Student: Which surface of the target does this nanobody cover? The target is an HTH arsR-type domain-containing protein from Methanobacterium, and I have both starting sequences.
Target sequence: MLTEFFRNYPRIRVIDLLLSHPYTEYSKKDIAECADIARGTLYEFFDELNKYKLIKPTRKIGNTQLYSIDMDSLAVKALNAFQNILAATGIGEEVEVHGEVEDIDGLFNDIDKIFEDEMGSR
Starting nanobody: QVQLVESGGGLVQAGDSLRLSCAASGRTDGIFFMGWFRQAPGKERERVASILIGIGKIDYADSVKGRFTISRDNAKRTLYLQMNTLKPEDTAVYYCAALLVDMAPYWGQGTQVTVSS

Tutor: Mostly a greasy face built from helices, rimmed with charge. Numbering here simply runs along each chain. The target's Phe82, Ile85, Leu86, Leu107, Phe108, Ile111 and Phe115 form much of the greasy part, while Arg11, Glu48, Asp105 and Asp112 add charge. In the starting model, the binder's CDR1 brings Phe32 and Phe33 to this face, CDR2 brings Leu52 and Ile55, and CDR3 brings Leu99, Val101, Met103 and Pro105. Framework Arg47 forms a salt bridge with the target's Asp112. All of this is computed: nobody has measured binding in the lab, so each structure and each outcome is a model's estimate.

Student: Round 1 pairs F33Y in CDR1 with I55L in CDR2. How does it fare?

Tutor: It comes out behind in the prediction, so the starting design stays the best design so far. Tyr33 still meets the target's Phe108, Ile111 and Phe115, as Phe33 did. Leu55 keeps Ile85 and Leu86 and adds Phe82. The contacts don't account for the loss. Tyrosine's added hydroxyl may suit this greasy pocket poorly, but the two swaps can't be separated.

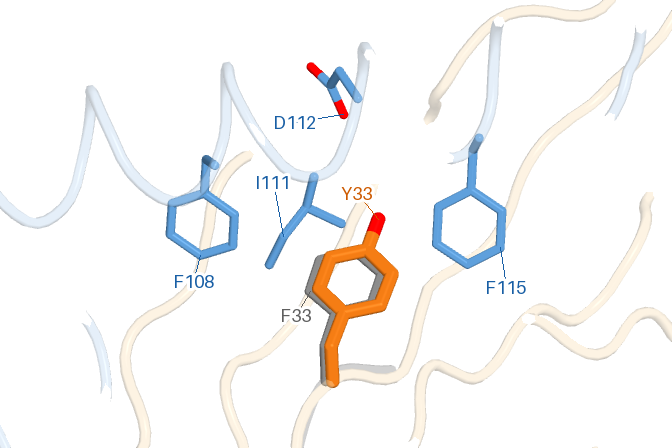
Close-up of F33Y, with the old side chain gray, the new one orange and target residues Phe108, Ile111, Asp112 and Phe115 blue. Dashes in these pictures mark polar contacts in a single prediction; the text follows the consensus of the predictions, so the two can differ.

Student: Round 2 stays in CDR1 with R27L + F32Y. What happens there?

Tutor: Predicted binding is greatly reduced, and neither swap is kept. Arg27 had been lying against the target's Arg11, two positive charges close together, while Phe32 sat among Phe6, Phe82 and Ile111. The model can't place the new variant reliably, so its new contacts can't be read. A polar hydroxyl among those greasy neighbors may be part of the problem, though R27L could be as well.

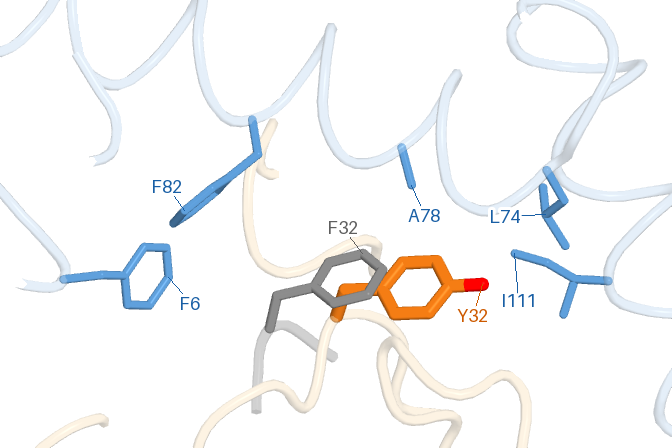
Close-up of F32Y with target residues Phe6, Leu74, Ala78, Phe82 and Ile111.

Student: Round 3 combines F33K in CDR1 with L52F in CDR2. Does the pair help?

Tutor: It is computed to be strongly unfavorable, and the best design so far is unchanged. Phe33 touched Phe108, Ile111 and Phe115 on the target; Leu52 touched Leu107 and Phe108. No trustworthy placement emerges for the pair. Lysine puts a positive charge where the target offers mostly greasy side chains, a likely cost, but L52F may share the blame.

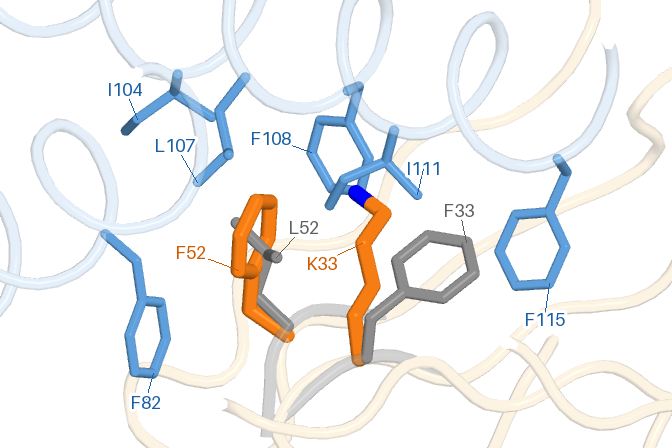
L52F and F33K laid onto the earlier design's pose, with target residues Phe82, Ile104, Leu107, Phe108, Ile111 and Phe115.

Student: Round 4 moves to CDR3 with L99S + Y106E. What is the verdict?

Tutor: This variant is expected to be a much weaker binder, so both swaps are dropped. Leu99 had nestled against the target's Ile111, Ile114 and Phe115, and Tyr106 had only grazed Phe115. The variant's pose is too uncertain to show what replaces those contacts. Serine is smaller and more polar than leucine, which probably suits this greasy spot badly; the share owed to Glu106 is unknown.

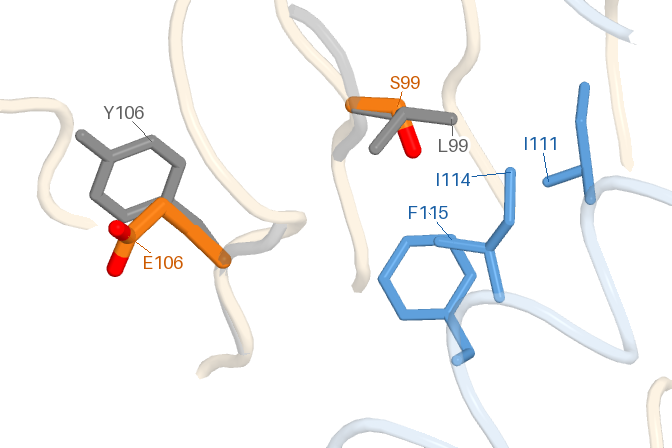
L99S and Y106E laid onto the earlier design's pose, with target residues Ile111, Ile114 and Phe115.

Student: Round 5 tries I51P in CDR2 with Y106F in CDR3. Where does it land?

Tutor: A predicted loss, plain rather than large, so neither is carried forward. Ile51 had a marginal contact with the target's Phe108, and Pro51 has no lasting one. Phe106 still only brushes Phe115, as Tyr106 did. Nearby, the binder's Phe37 gains Phe115 and Arg47 gains Phe108, while Ser50 loses Phe108. That mixed exchange doesn't explain the result.

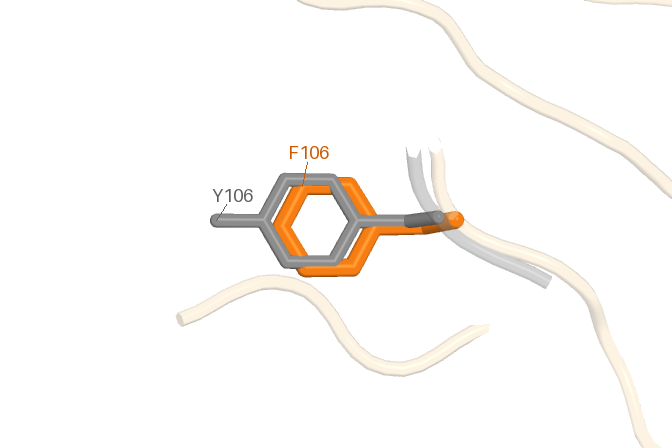
Close-up of Y106F, with no target residue close enough to be drawn.

Student: Round 6 joins F32Y in CDR1 to D102G in CDR3. Is that combination any better?

Tutor: Predicted binding is far lower, and the best design so far stands. Phe32 had its greasy neighbors Phe6, Phe82 and Ile111. Asp102 had a salt bridge with the target's Arg11, but also sat near the like-charged Glu48. The new pose isn't dependable. Glycine has no charge with which to hold Arg11, a plausible cost, yet F32Y is changed too.

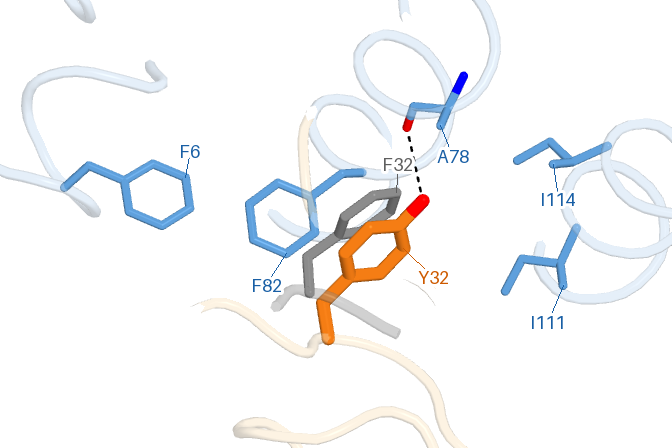
Close-up of F32Y with target residues Phe6, Ala78, Phe82, Ile111 and Ile114.

Student: Round 7 puts two leucines in CDR2, I53L + I55L. Do they pay off?

Tutor: They come out behind in the prediction, and both isoleucines stay. Leu53 makes marginal contact with the target's Phe5 and Phe82, where Ile53 reached only Phe82. Leu55 holds Ile85 and Leu86 and adds Phe82. Contacts grow slightly while the prediction worsens, so they don't explain it. I55L has now sat in two losing pairs, never alone.

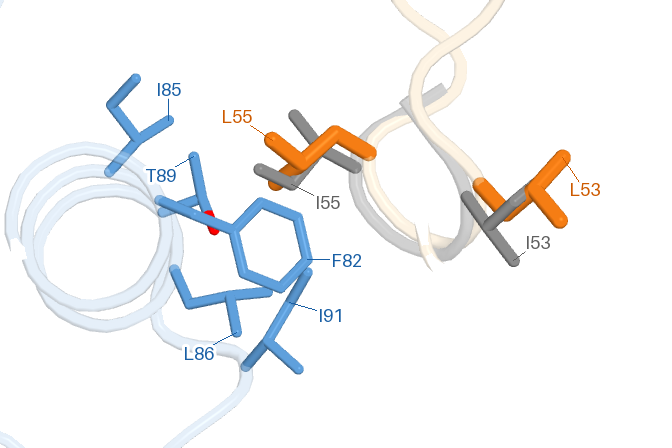
Close-up of I55L and I53L with target residues Phe82, Ile85, Leu86, Thr89 and Ile91.

Student: Round 8 swaps F32L in CDR1 and P105S in CDR3. What does the model say?

Tutor: A large predicted loss, so neither is kept. Phe32 had met Phe6, Phe82 and Ile111, and Pro105 had rested on the target's Tyr52, Phe115 and Glu118. The variant can't be placed with confidence. Leucine is greasy but lacks the aromatic ring, and serine is smaller and more polar than proline; either change could hurt.

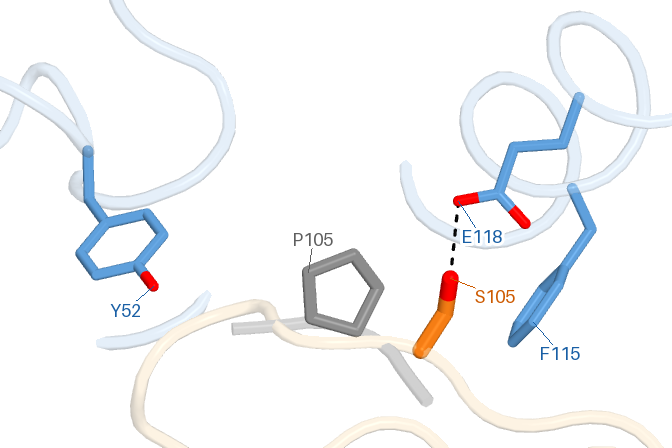
Close-up of P105S with target residues Tyr52, Phe115 and Glu118.

Student: Round 9 is a single CDR3 swap, L100E. How does it do?

Tutor: It comes out ahead, and L100E is carried forward into a new best design so far. Leu100 had no lasting contact with the target; Glu100 lightly touches Arg11. The binder's Asp29 stops resting on Tyr9 but keeps its hydrogen bond there. A negative charge near the positive Arg11 is a reasonable explanation for the gain.

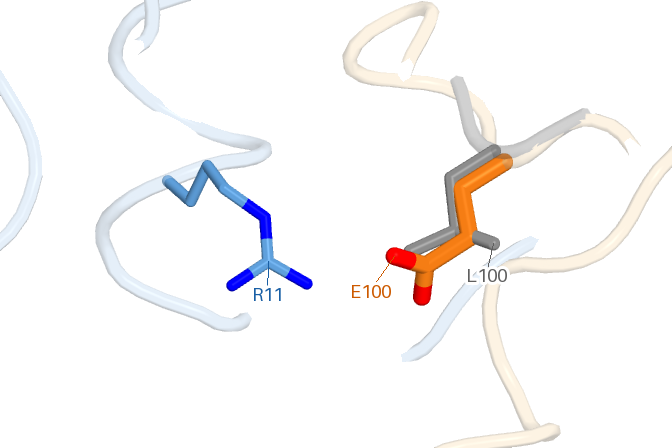
Close-up of L100E with target residue Arg11.

Student: Round 10 tests F33A in CDR1, alone. What becomes of that position?

Tutor: It is computed to be strongly unfavorable, so Phe33 stays. Phe33 touched the target's Phe108, Ile111 and Phe115, whereas Ala33 keeps only a slight contact with Ile111. Leu99 picks up Ile114, which evidently doesn't make up for it. Here one swap carries the whole effect: the likely reason is that alanine is too small to fill the space.

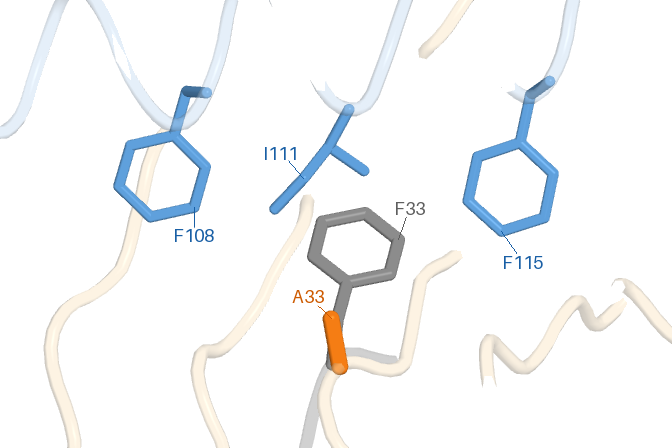
Close-up of F33A with target residues Phe108, Ile111 and Phe115.

Student: Round 11 pairs D29G in CDR1 with I51V in CDR2. Which way does it go?

Tutor: This one is expected to be a weaker binder, and the best design so far keeps Asp29 and Ile51. Asp29 had a hydrogen bond to the target's Tyr9; Gly29 merely grazes Phe6. Val51 loses Ile51's marginal touch on Phe108. Arg47 gains Phe108 as Ser50 loses it. The missing hydrogen bond may matter, but the pair doesn't isolate it.

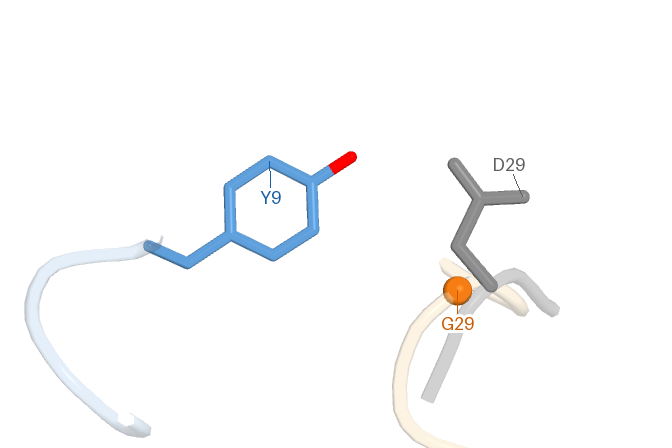
Close-up of D29G with target residue Tyr9.

Student: Round 12 changes only V101L, in CDR3. Does the larger side chain matter?

Tutor: Predicted binding is essentially unchanged, so Val101 is retained. Leu101 still contacts the target's Leu2, Phe6 and Ile12 and also reaches Phe82, while Asp29 regains its contact with Tyr9. Both side chains are greasy, which probably explains why this spot accepts either.

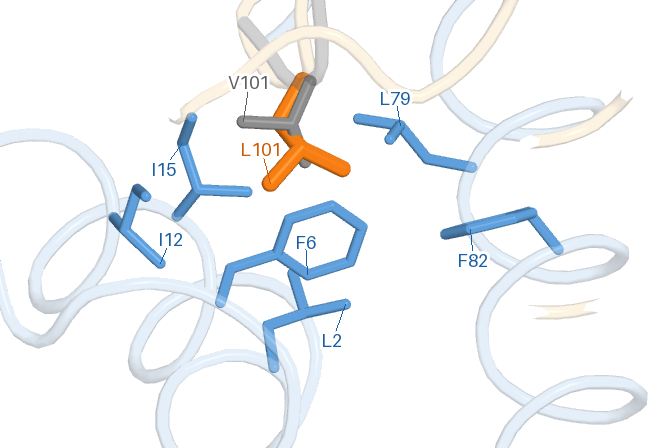
Close-up of V101L with target residues Leu2, Phe6, Ile12, Ile15, Leu79 and Phe82.

Student: Round 13 brings G30H in CDR1 and L99P in CDR3. What is the outcome?

Tutor: Predicted binding drops sharply, and both swaps are left out. Gly30 had only skimmed the target's Phe6, but Leu99 was set against Ile111 and Phe115. No reliable pose shows what His30 or Pro99 does. Proline has a different shape from leucine and may fill that greasy spot less well, though G30H can't be excluded as a cause.

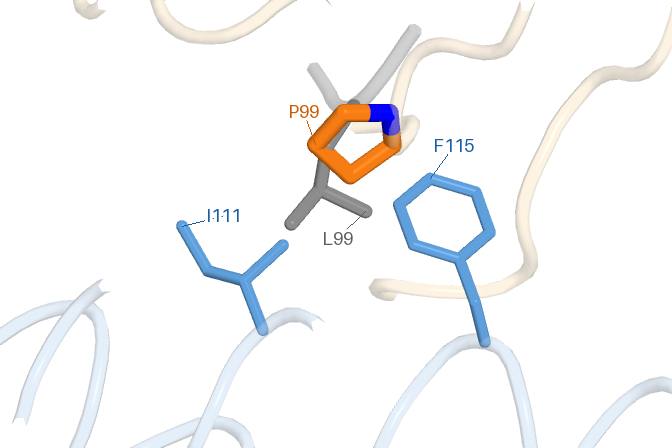
L99P laid onto the earlier design's pose, with target residues Ile111 and Phe115.

Student: Round 14 is A104L on its own, late in CDR3. Does more greasy surface help?

Tutor: It is computed to be far less favorable, so Ala104 stays. Ala104 sat on the target's Tyr52; Leu104 keeps that and adds Glu48. Asp29 also gains Tyr9, and Leu99 gains Ile114. The contact picture looks richer, so it doesn't explain the loss. Perhaps leucine is simply too big here.

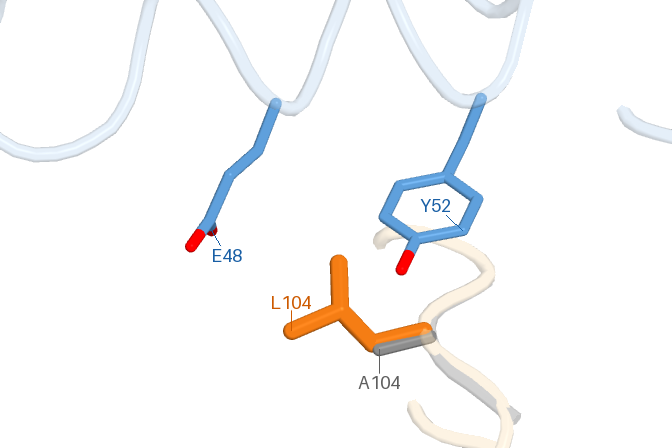
Close-up of A104L with target residues Glu48 and Tyr52.

Student: Round 15 returns to CDR1 with F33D alone. How is it judged?

Tutor: A large predicted loss, and Phe33 is kept again. The aromatic ring had sat among Phe108, Ile111 and Phe115 of the target, and the model finds no dependable placement for Asp33. The probable reason is a negative charge facing a greasy patch, with Asp112 close by in the target.

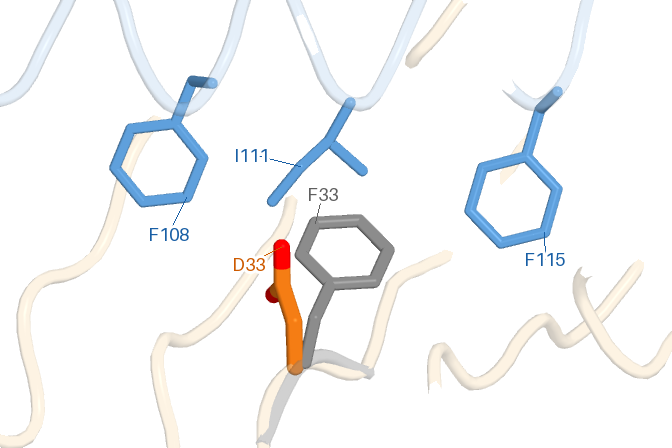
F33D laid onto the earlier design's pose, with target residues Phe108, Ile111 and Phe115.

Student: Round 16 sets V101I beside Y106P, both in CDR3. Do they work together?

Tutor: They come out behind, so neither joins the best design so far. Ile101 keeps the target's Leu2, Phe6 and Ile12 and adds Ile15 and Leu79. Pro106 loses Tyr106's faint contact with Phe115. Asp29 gains Tyr9, but Phe32 loses Ile111 and Ser50 loses Phe108. Those losses may outweigh the gains; which swap causes them is unclear.

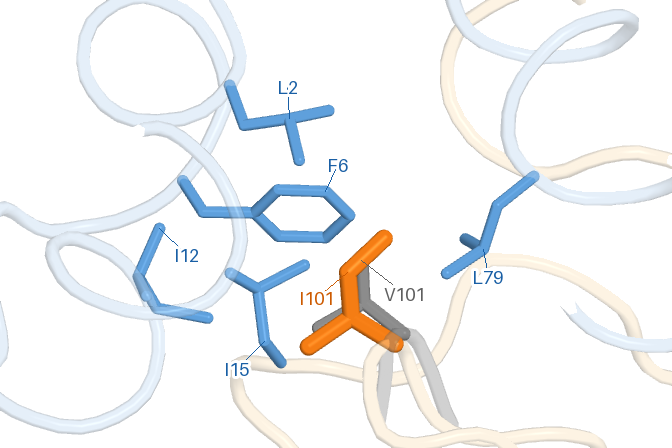
Close-up of V101I with target residues Leu2, Phe6, Ile12, Ile15 and Leu79.

Student: Round 17 joins G54Q in CDR2 to D102S in CDR3. What does the pair do?

Tutor: The pair is computed to be favorable, and both swaps are carried forward with L100E. Gly54 had skimmed the target's Phe5; Gln54 rests on Phe6. Asp102 gives up its salt bridge with Arg11, but also its clash of charge with Glu48, to which Ser102 now hydrogen-bonds. Arg27 gains a salt bridge with Glu48, and Asp29 regains Tyr9, though Glu100 now sits near Glu48. Easing the repulsion at Glu48 may help, but G54Q could contribute too.

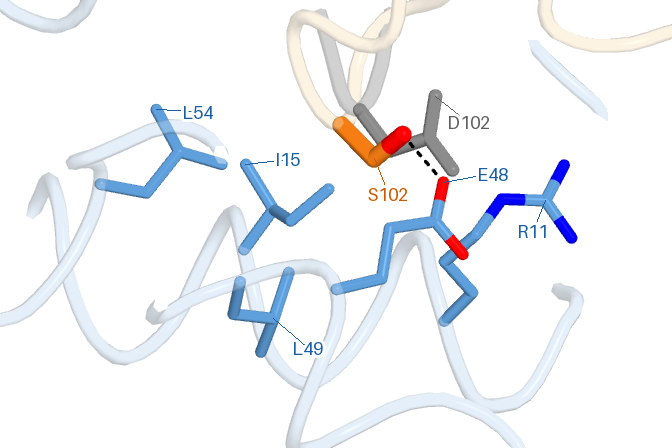
Close-up of D102S with target residues Arg11, Ile15, Glu48, Leu49 and Leu54.

Student: Round 18 changes L52Y alone, in CDR2. Does an aromatic ring fit there?

Tutor: Predicted binding is much reduced, so Leu52 remains. Tyr52 of the binder keeps the target's Leu107 and Phe108 and adds Ile111, but Ser50 loses Phe108. Asp59 also moves out of range of the like-charged Asp105, which should help if anything. A bulkier, more polar side chain may fit badly, though the contacts alone don't settle it.

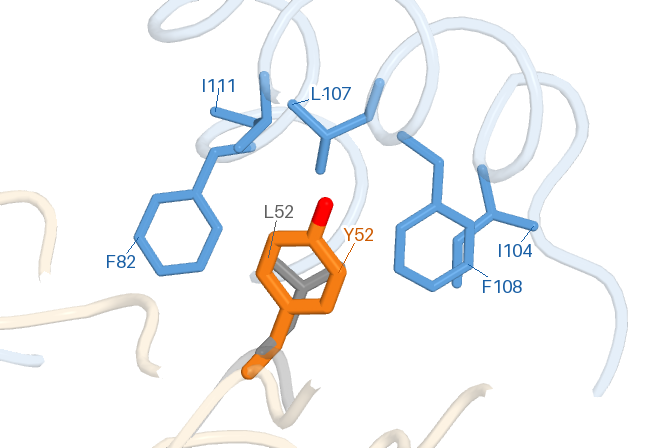
Close-up of L52Y with target residues Phe82, Ile104, Leu107, Phe108 and Ile111.

Student: Which design ends up as the overall best?

Tutor: The one from round 17, which carries L100E, G54Q and D102S. It is predicted to be a far stronger binder than the starting nanobody, and its modelled interface is confident. In it, Glu100 forms a salt bridge with the target's Arg11, and Ser102 keeps its hydrogen bond to Glu48.
Final nanobody: QVQLVESGGGLVQAGDSLRLSCAASGRTDGIFFMGWFRQAPGKERERVASILIQIGKIDYADSVKGRFTISRDNAKRTLYLQMNTLKPEDTAVYYCAALEVSMAPYWGQGTQVTVSS

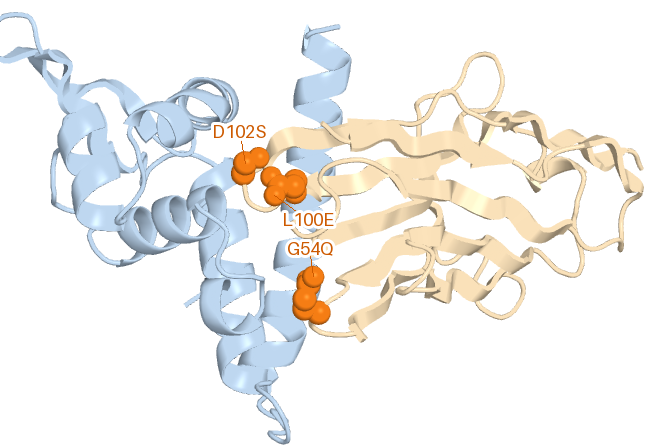
The whole final complex, target pale blue and binder pale orange, with side chains that differ from the start as orange spheres.

Student: So what does this target want from a binder?

Tutor: The predictions favor a greasy core with well-placed charge around it. Position 33 is the clearest case: phenylalanine suits Phe108, Ile111 and Phe115, and alanine or aspartate alone costs a great deal. Leucine at 52 is also favored, since tyrosine alone is much worse. At 104, keep the small alanine; at 101, valine and leucine do equally well.

Other lessons are less certain because swaps came together. Phe32, Leu99 and Pro105 look worth keeping, as every variant that changes them falls far behind, but always with a partner. Replacing Ile55 with leucine has no support so far.

For charge, a glutamate at 100 is favored near Arg11. Serine at 102 beside Glu48 looks promising, with glutamine at 54 sharing the credit. Arg47, facing Asp112, was never varied, so its value is only inferred from its salt bridge. What to avoid is charge at position 33, extra bulk at 104, and trusting a longer list of contacts by itself: several variants gain contacts and are still predicted to bind less well.